A minibinder against a Rhabditida histone acetyltransferase

An exposed tyrosine, with a second tyrosine beside it, marks a helical site on a histone acetyltransferase from Rhabditida. Charged side chains border this aromatic patch, and a 74-residue minibinder is modelled against it. All structures and binding effects here come from computation rather than measurement.

Target, possibly one domain of the protein: MTFDIVGSLPTPDPPALSKPWHQSVNKDLRNHIVGKIVKEIFPSIDSAAMQDQRIKDLILYARKVEKERFETASDKEEYYYLLAEHIYKIRKYLQEKKNRRLEQSQRSGDDPSLPSL

Starting binder: SEEDLIVELLTAIMLKNPGMSLRQIIRIAKEFFPLLMDEEDYSEEEKRRIIRRIVRKARREVRRIRRQRRRNNQ

Folding the sequences together gives this model.
Amino acid sequence: MTFDIVGSLPTPDPPALSKPWHQSVNKDLRNHIVGKIVKEIFPSIDSAAMQDQRIKDLILYARKVEKERFETASDKEEYYYLLAEHIYKIRKYLQEKKNRRLEQSQRSGDDPSLPSL
Amino acid sequence: SEEDLIVELLTAIMLKNPGMSLRQIIRIAKEFFPLLMDEEDYSEEEKRRIIRRIVRKARREVRRIRRQRRRNNQ
């Protein structure tokens, strides 16, 4: 069962300075990307989680990541590439964190039941 | 569609970077997939097939644009 976080997101802030390529990236697409960043970090998000301050902070983080790239990229392909690169870095970090927990569990016999969020 | 957007973005990148190897092109397409596609909807086999199609479409579009630019410069 998949919760659609995008419908719960407010409209993105307009950029401080508009660039010509901004017109080809609508607000729904910007929010879709924010949702992708959130789900990369917390893939099991649901409507109950939306009331949790930690999830609200995650959404603010994801918005900041998206907005910074929207404002600084020189064109549409750079905007998307920088965001794709960011998601790859998040994914790599989370995989490394998971590997360290598994390695510690195997070495010490500890229960790896709860990943850090 | 999200696939068509990836083709458009990859085409633009390839035009700006004419020396890119096939491996670099495929890597970029693979990086765009998590951003723009719902990965949970696709098996690994389906992802590979879609990425190959994206790369093929982008390379074809780049060749078409380059041919058009050469004709305009003659």

The binder's first helix lies by target Asp75, Lys76, Glu77 and Tyr80. Its second covers target Tyr80, Tyr81 and Ala84, and the following loop reaches target Lys36 and Arg91. Each step makes substitutions in the current lead, initially the starting binder, and is compared with that lead.

The first step combines Glu8Gln and Lys16Pro. Glu8 forms a salt bridge with target Lys76, while Lys16 pairs with target Asp75 and Glu77. Predicted binding is greatly reduced, and no reliable pose emerges. Both charges are gone, and proline may also disturb the helix.

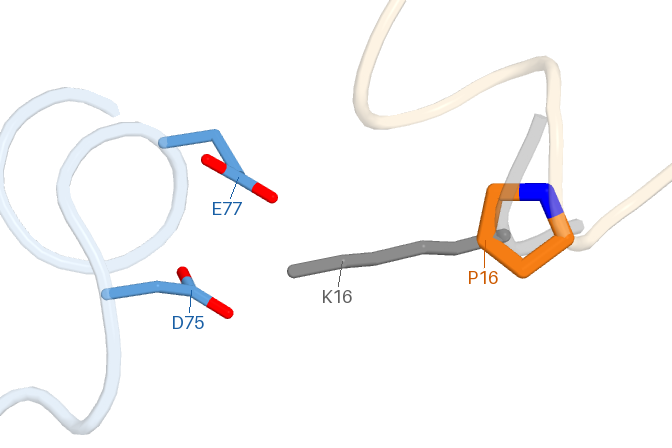
Lys16Pro overlaid on the lead's pose near target Asp75 and Glu77, with the old side chain gray, the new one orange and target residues blue. Each close-up shows one of several predicted models, with close polar atoms joined by dashes; some don't hold up in repeat predictions, and the text doesn't count them.

Phe32Val and Leu35Tyr alter the second helix. Phe32 rests on target Tyr80, Tyr81 and Ala84, and Leu35 nestles among target Ile33, Tyr80, Leu83, Ala84 and Ile87. The modelled interface deteriorates sharply, leaving the binder's placement uncertain. Valine may give up useful packing, and tyrosine may be too bulky for leucine's niche.

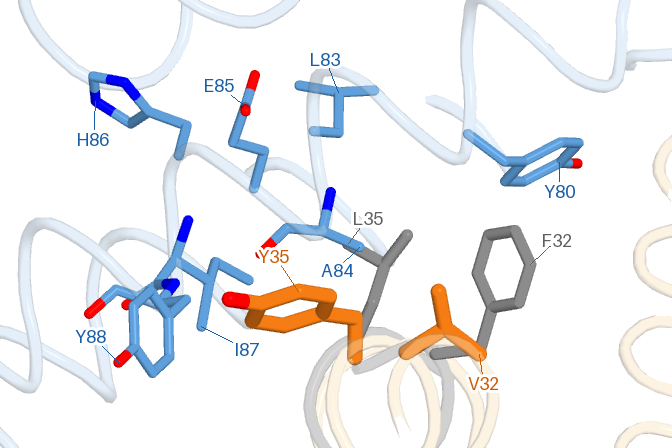
Leu35Tyr and Phe32Val overlaid on the lead's pose, facing target Tyr80, Leu83, Ala84 and Ile87.

Next, Lys16Ser replaces the lysine at target Asp75 and Glu77, and Pro34Leu replaces a proline lying against target Arg91. The variant is a poorer predicted binder. Leu34 adds target Ile87 to its contacts, but Ser16 finds no lasting partner. Binder Leu9 leaves target Lys76, binder Ile13 leaves target Glu77, and binder Glu39 approaches the like-charged target Glu40. Losing the salt bridges plausibly loosens the first helix.

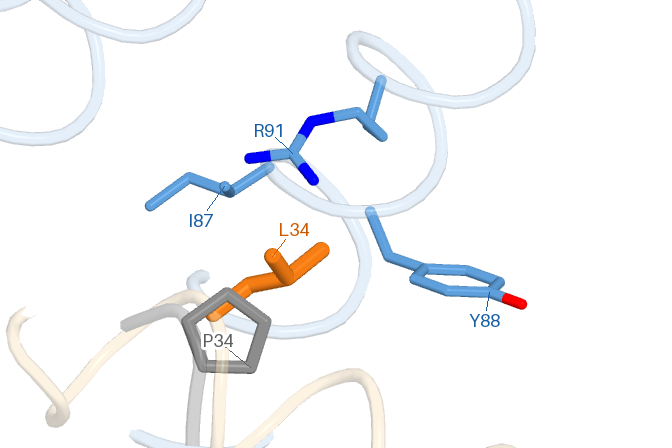
Pro34Leu beside target Ile87, Tyr88 and Arg91.

Leu9Met comes with Arg27Lys. Leu9 sits against target Lys76, Glu77 and Tyr80, whereas Arg27 only grazes target Tyr81. The pair is predicted to weaken binding severely, and the model cannot settle on a pose. Both substitutions are conservative, and the contacts do not explain so large a loss.

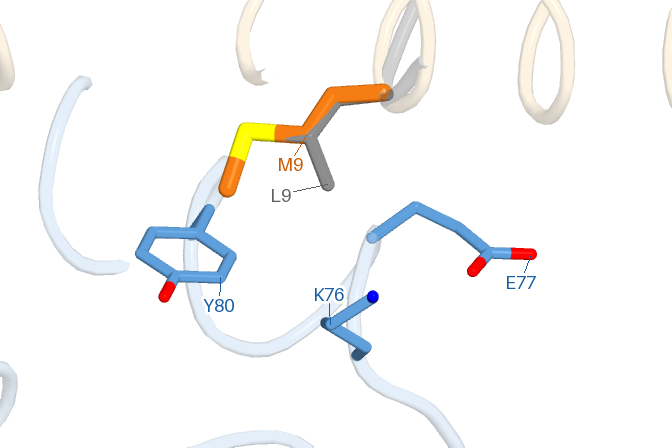
Leu9Met overlaid on the lead's pose near target Lys76, Glu77 and Tyr80.

Lys16His and Met37Trp change the lysine bridging target Asp75 and Glu77 and a loop residue whose backbone hydrogen-bonds to target Lys36. Predicted binding is much reduced, with no dependable placement. Histidine is shorter than lysine and mostly neutral, so it probably serves the acids poorly, though tryptophan could also crowd the loop.

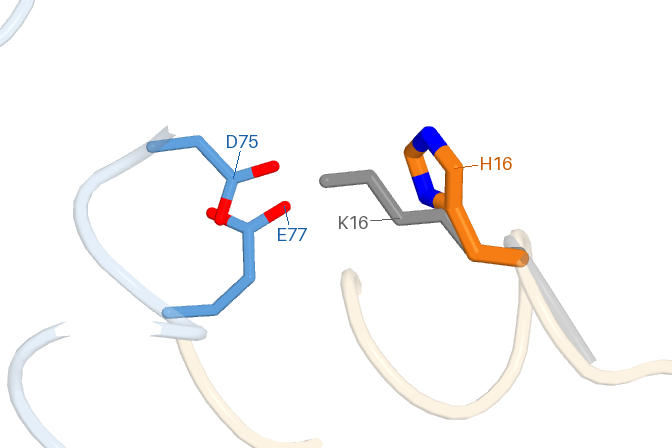
Lys16His overlaid on the lead's pose beside target Asp75 and Glu77.

Lys16Asp is paired with Glu39Phe, whose original glutamate forms a salt bridge with target Arg91, across the site from the lysine's acidic partners. This is a far poorer predicted binder, without a trustworthy pose. Aspartate would likely repel target Asp75 and Glu77, and phenylalanine cannot balance the arginine's charge.

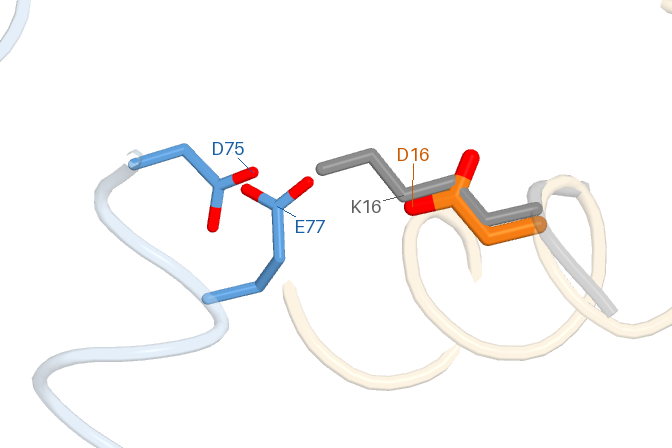
Lys16Asp overlaid on the lead's pose next to target Asp75 and Glu77.

Leu5Phe and Pro34Tyr put aromatic rings where leucine touches target Tyr80 and proline touches target Arg91. The modelled interface deteriorates. Both contacts persist, Tyr34 gains a backbone hydrogen bond to target Lys36, and binder Glu31 meets target Ala84. However, binder Asp38 loses its salt bridge to target Lys36, binder Leu9 and Ile13 lose target Lys76 and Glu77 respectively, and binder Glu8 nears that same glutamate. The rings may shift the binder enough to spoil its charge pairing.

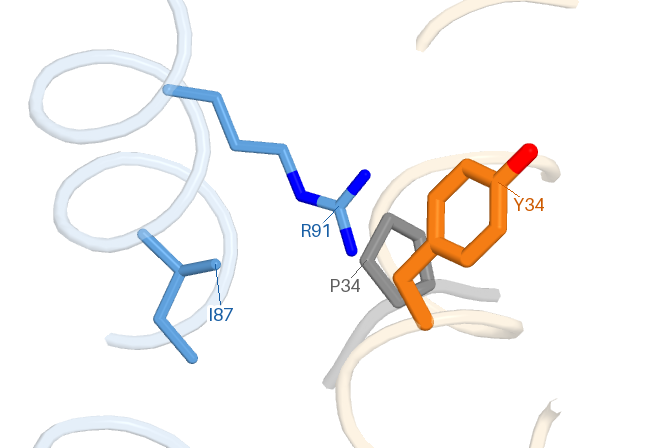
Pro34Tyr alongside target Ile87 and Arg91.

Ile28Lys, made alone, changes a side chain resting on target Tyr81. It is predicted to weaken binding greatly, and the pose becomes uncertain. A charged, flexible lysine is probably a poor cover for this ring, and it may also unsettle the binder's own helix packing.

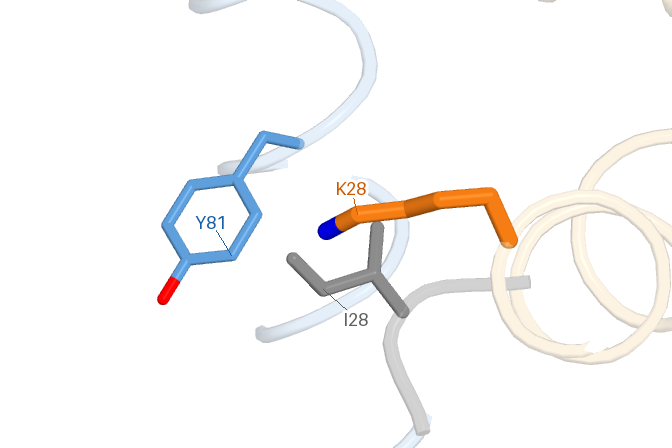
Ile28Lys next to target Tyr81.

Glu39Asp shortens the acid paired with target Arg91 by one carbon. Predicted binding is reduced. The salt bridge survives, so the contacts offer no clear cause, although the shorter reach may strain its geometry.

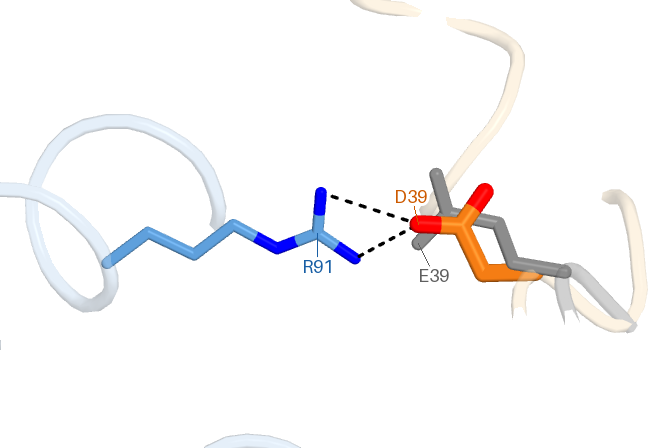
Glu39Asp facing target Arg91.

Lys16Asn and Arg27Ile remove two positive charges, one engaging target Asp75 and Glu77, the other at the fringe of target Tyr81. The modelled interface deteriorates badly, and no convincing pose remains. Neutral asparagine cannot form lysine's salt bridges, which is a likely cause, but the isoleucine may share the blame.

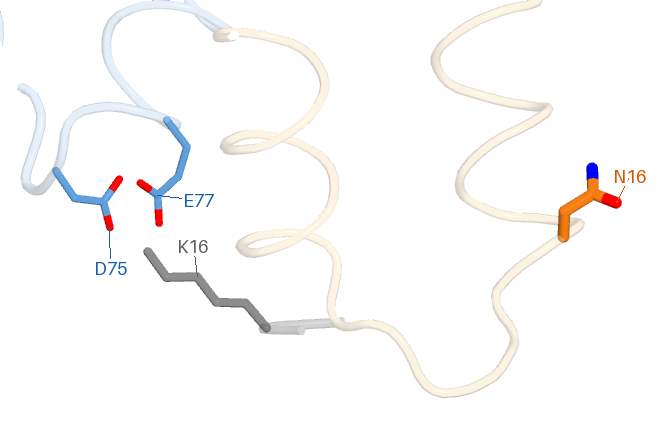
Lys16Asn overlaid on the lead's pose by target Asp75 and Glu77.

Phe32Ile replaces the ring spanning target Tyr80, Tyr81 and Ala84 with a smaller, branched side chain. The result is a much poorer predicted binder that lacks a settled pose. With these neighbours around it, isoleucine probably leaves the tyrosines insufficiently covered.

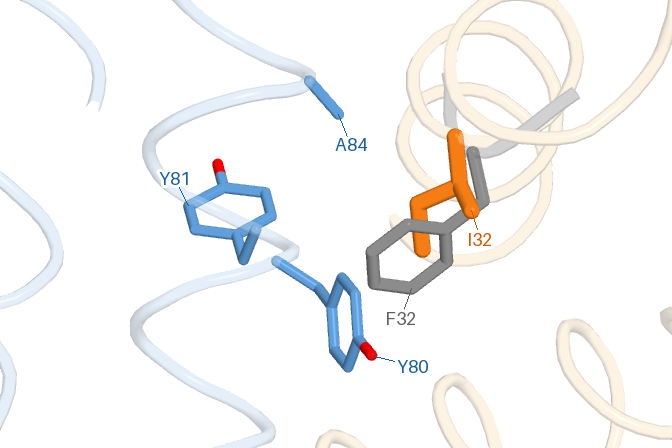
Phe32Ile opposite target Tyr80, Tyr81 and Ala84.

Leu36Ala and Met37Phe alter adjacent residues, the first touching target Tyr80 and the second bonding to target Lys36 through its backbone. Predicted binding is sharply reduced, and the binder cannot be placed reliably. Alanine likely leaves a gap at the tyrosine, while the effect of phenylalanine cannot be separated.

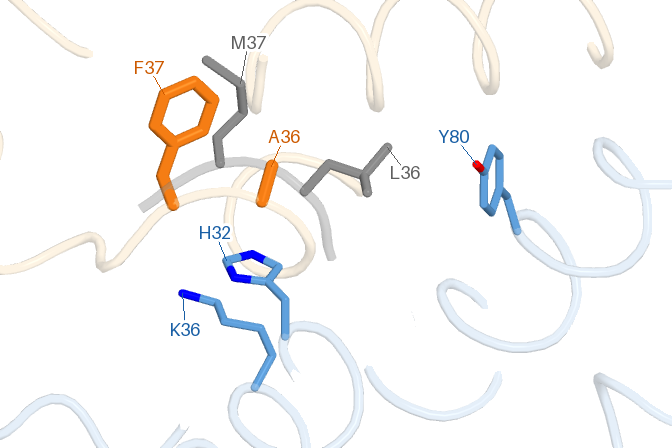
Leu36Ala and Met37Phe near target His32, Lys36 and Tyr80.

Leu35Val trims the side chain lodged among target Ile33, Tyr80, Leu83, Ala84 and Ile87. This substitution is predicted to weaken binding. Valine retains only target Ala84 and Ile87, suggesting that the niche needs leucine's length as well as its nonpolar character.

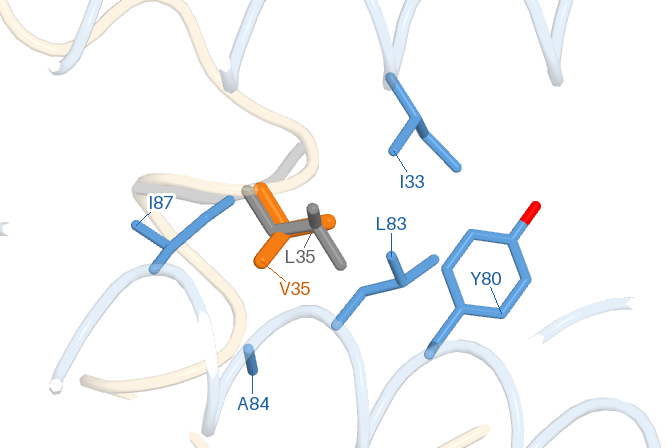
Leu35Val among target Ile33, Tyr80, Leu83, Ala84 and Ile87.

Ile13His changes a nonpolar residue lying against target Glu77. Predicted binding is greatly improved, and the variant becomes the current lead. His13 keeps that contact, adds a hydrogen bond to the glutamate and reaches target Tyr81, while binder Leu9 loses target Lys76. A polar ring seems well suited to a spot where an acid adjoins an aromatic surface.

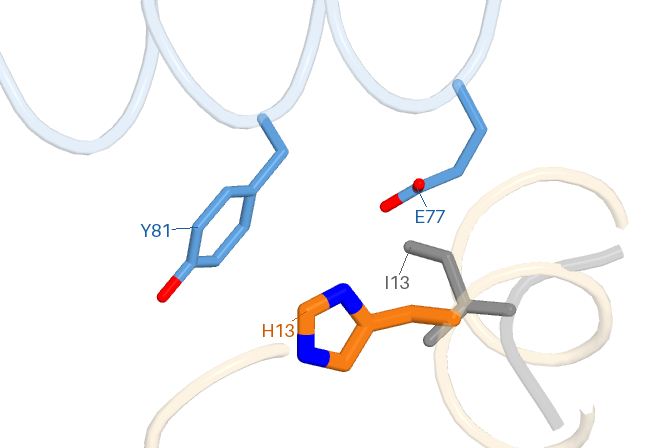
Ile13His with target Glu77 and Tyr81.

On this background come Glu31Met and Leu36Phe, where the old residues touch target Tyr88 and Tyr80 respectively. The modelled interface improves, and both are carried forward. Met31 lies across target Tyr81, Ala84 and Glu85, Phe36 stays on target Tyr80, and binder Glu40 gains a salt bridge with target Lys39. Binder Leu5, Ile28 and Leu35 lose target Tyr80, Tyr81 and Leu83 respectively. Exchanging an acid for a nonpolar chain near target Glu85 plausibly helps, but either substitution could account for the gain.

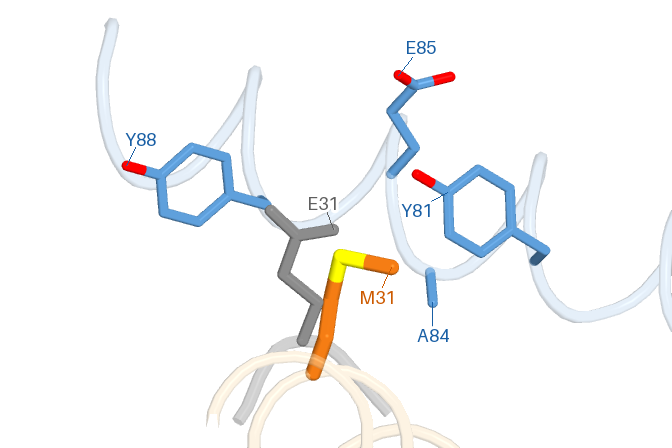
Glu31Met across target Tyr81, Ala84, Glu85 and Tyr88.

Lys16Arg and Met31Phe enlarge the residue pairing with target Asp75 and Glu77 and the one covering target Tyr81, Ala84 and Glu85. Predicted binding is reduced, so neither is kept. Phe31 adds target Tyr88, and binder Leu35 picks up target Leu83 and Ile87. Yet Arg16 pairs only with target Glu77, binder Ala12 loses that glutamate, and binder His13 loses target Tyr81. Losses along the first helix may outweigh the extra packing along the second.

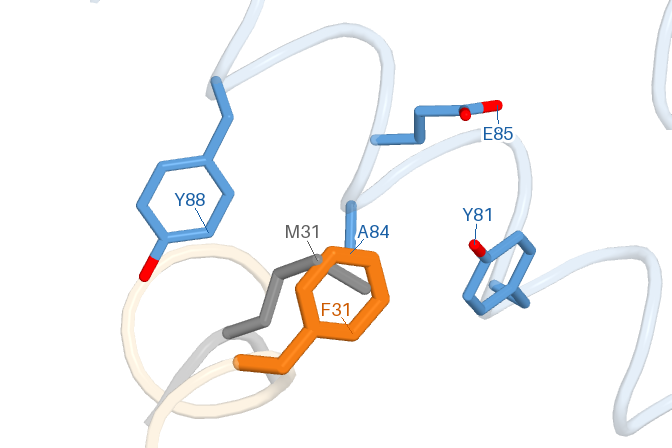
Met31Phe against target Tyr81, Ala84, Glu85 and Tyr88.

Leu9Thr is combined with Phe32Ile. In the current lead, Leu9 touches target Glu77 and Tyr80, and Phe32 touches target Tyr80 and Tyr81. The variant is a better predicted binder and takes over as lead. Thr9 now meets both tyrosines, Ile32 sits on target Ala84, and binder Ile28 regains target Tyr81. Binder His13 loses its hydrogen bond and packing with target Glu77, while binder Glu8 gives up target Lys76 and nears that glutamate, so the contacts only partly explain the gain. Phe32Ile alone was very damaging in the starting binder. Here Thr9, His13, Met31 and Phe36 may supply the tyrosine coverage it lacked.

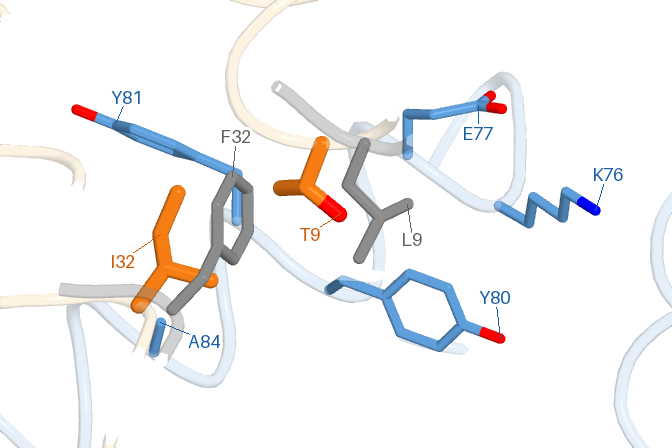
Leu9Thr and Phe32Ile facing target Lys76, Glu77, Tyr80, Tyr81 and Ala84.

This lead is the best design overall, carrying Leu9Thr, Ile13His, Glu31Met, Phe32Ile and Leu36Phe. Its interface is modelled with confidence, and its predicted binding is greatly improved over the start.

Final binder: SEEDLIVETLTAHMLKNPGMSLRQIIRIAKMIFPLFMDEEDYSEEEKRRIIRRIVRKARREVRRIRRQRRRNNQ

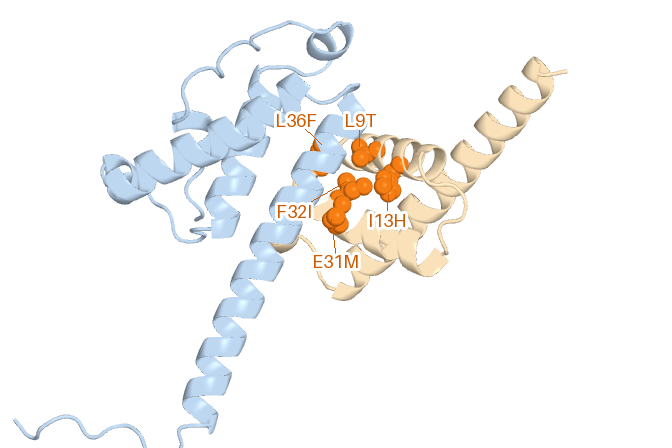
The final complex, with the target pale blue, the binder pale orange and side chains that differ from the start as orange spheres.

The predictions favor a binder that covers target Tyr80, Tyr81 and Ala84 with well-fitted, mostly nonpolar side chains. That means leucine at binder position 35, isoleucine at 28 and a large hydrophobic residue at 36, with methionine at 31 in the best combination. Histidine at 13, near target Glu77 and Tyr81, gives the clearest single gain, although its hydrogen bond does not last into the final model. Smaller residues at 9 and 32 are favored together, once their neighbours help cover the tyrosines.

Around this patch, the models favor complementary charges: binder Lys16 toward target Asp75, binder Asp38 toward target Lys36, and binder Glu39 toward target Arg91. Every variant replacing Lys16 fares worse, though each also carries a second substitution. The predictions argue against lysine at 28, shorter side chains at 35 or 39, and giving up the ring at 32 without compensating packing nearby.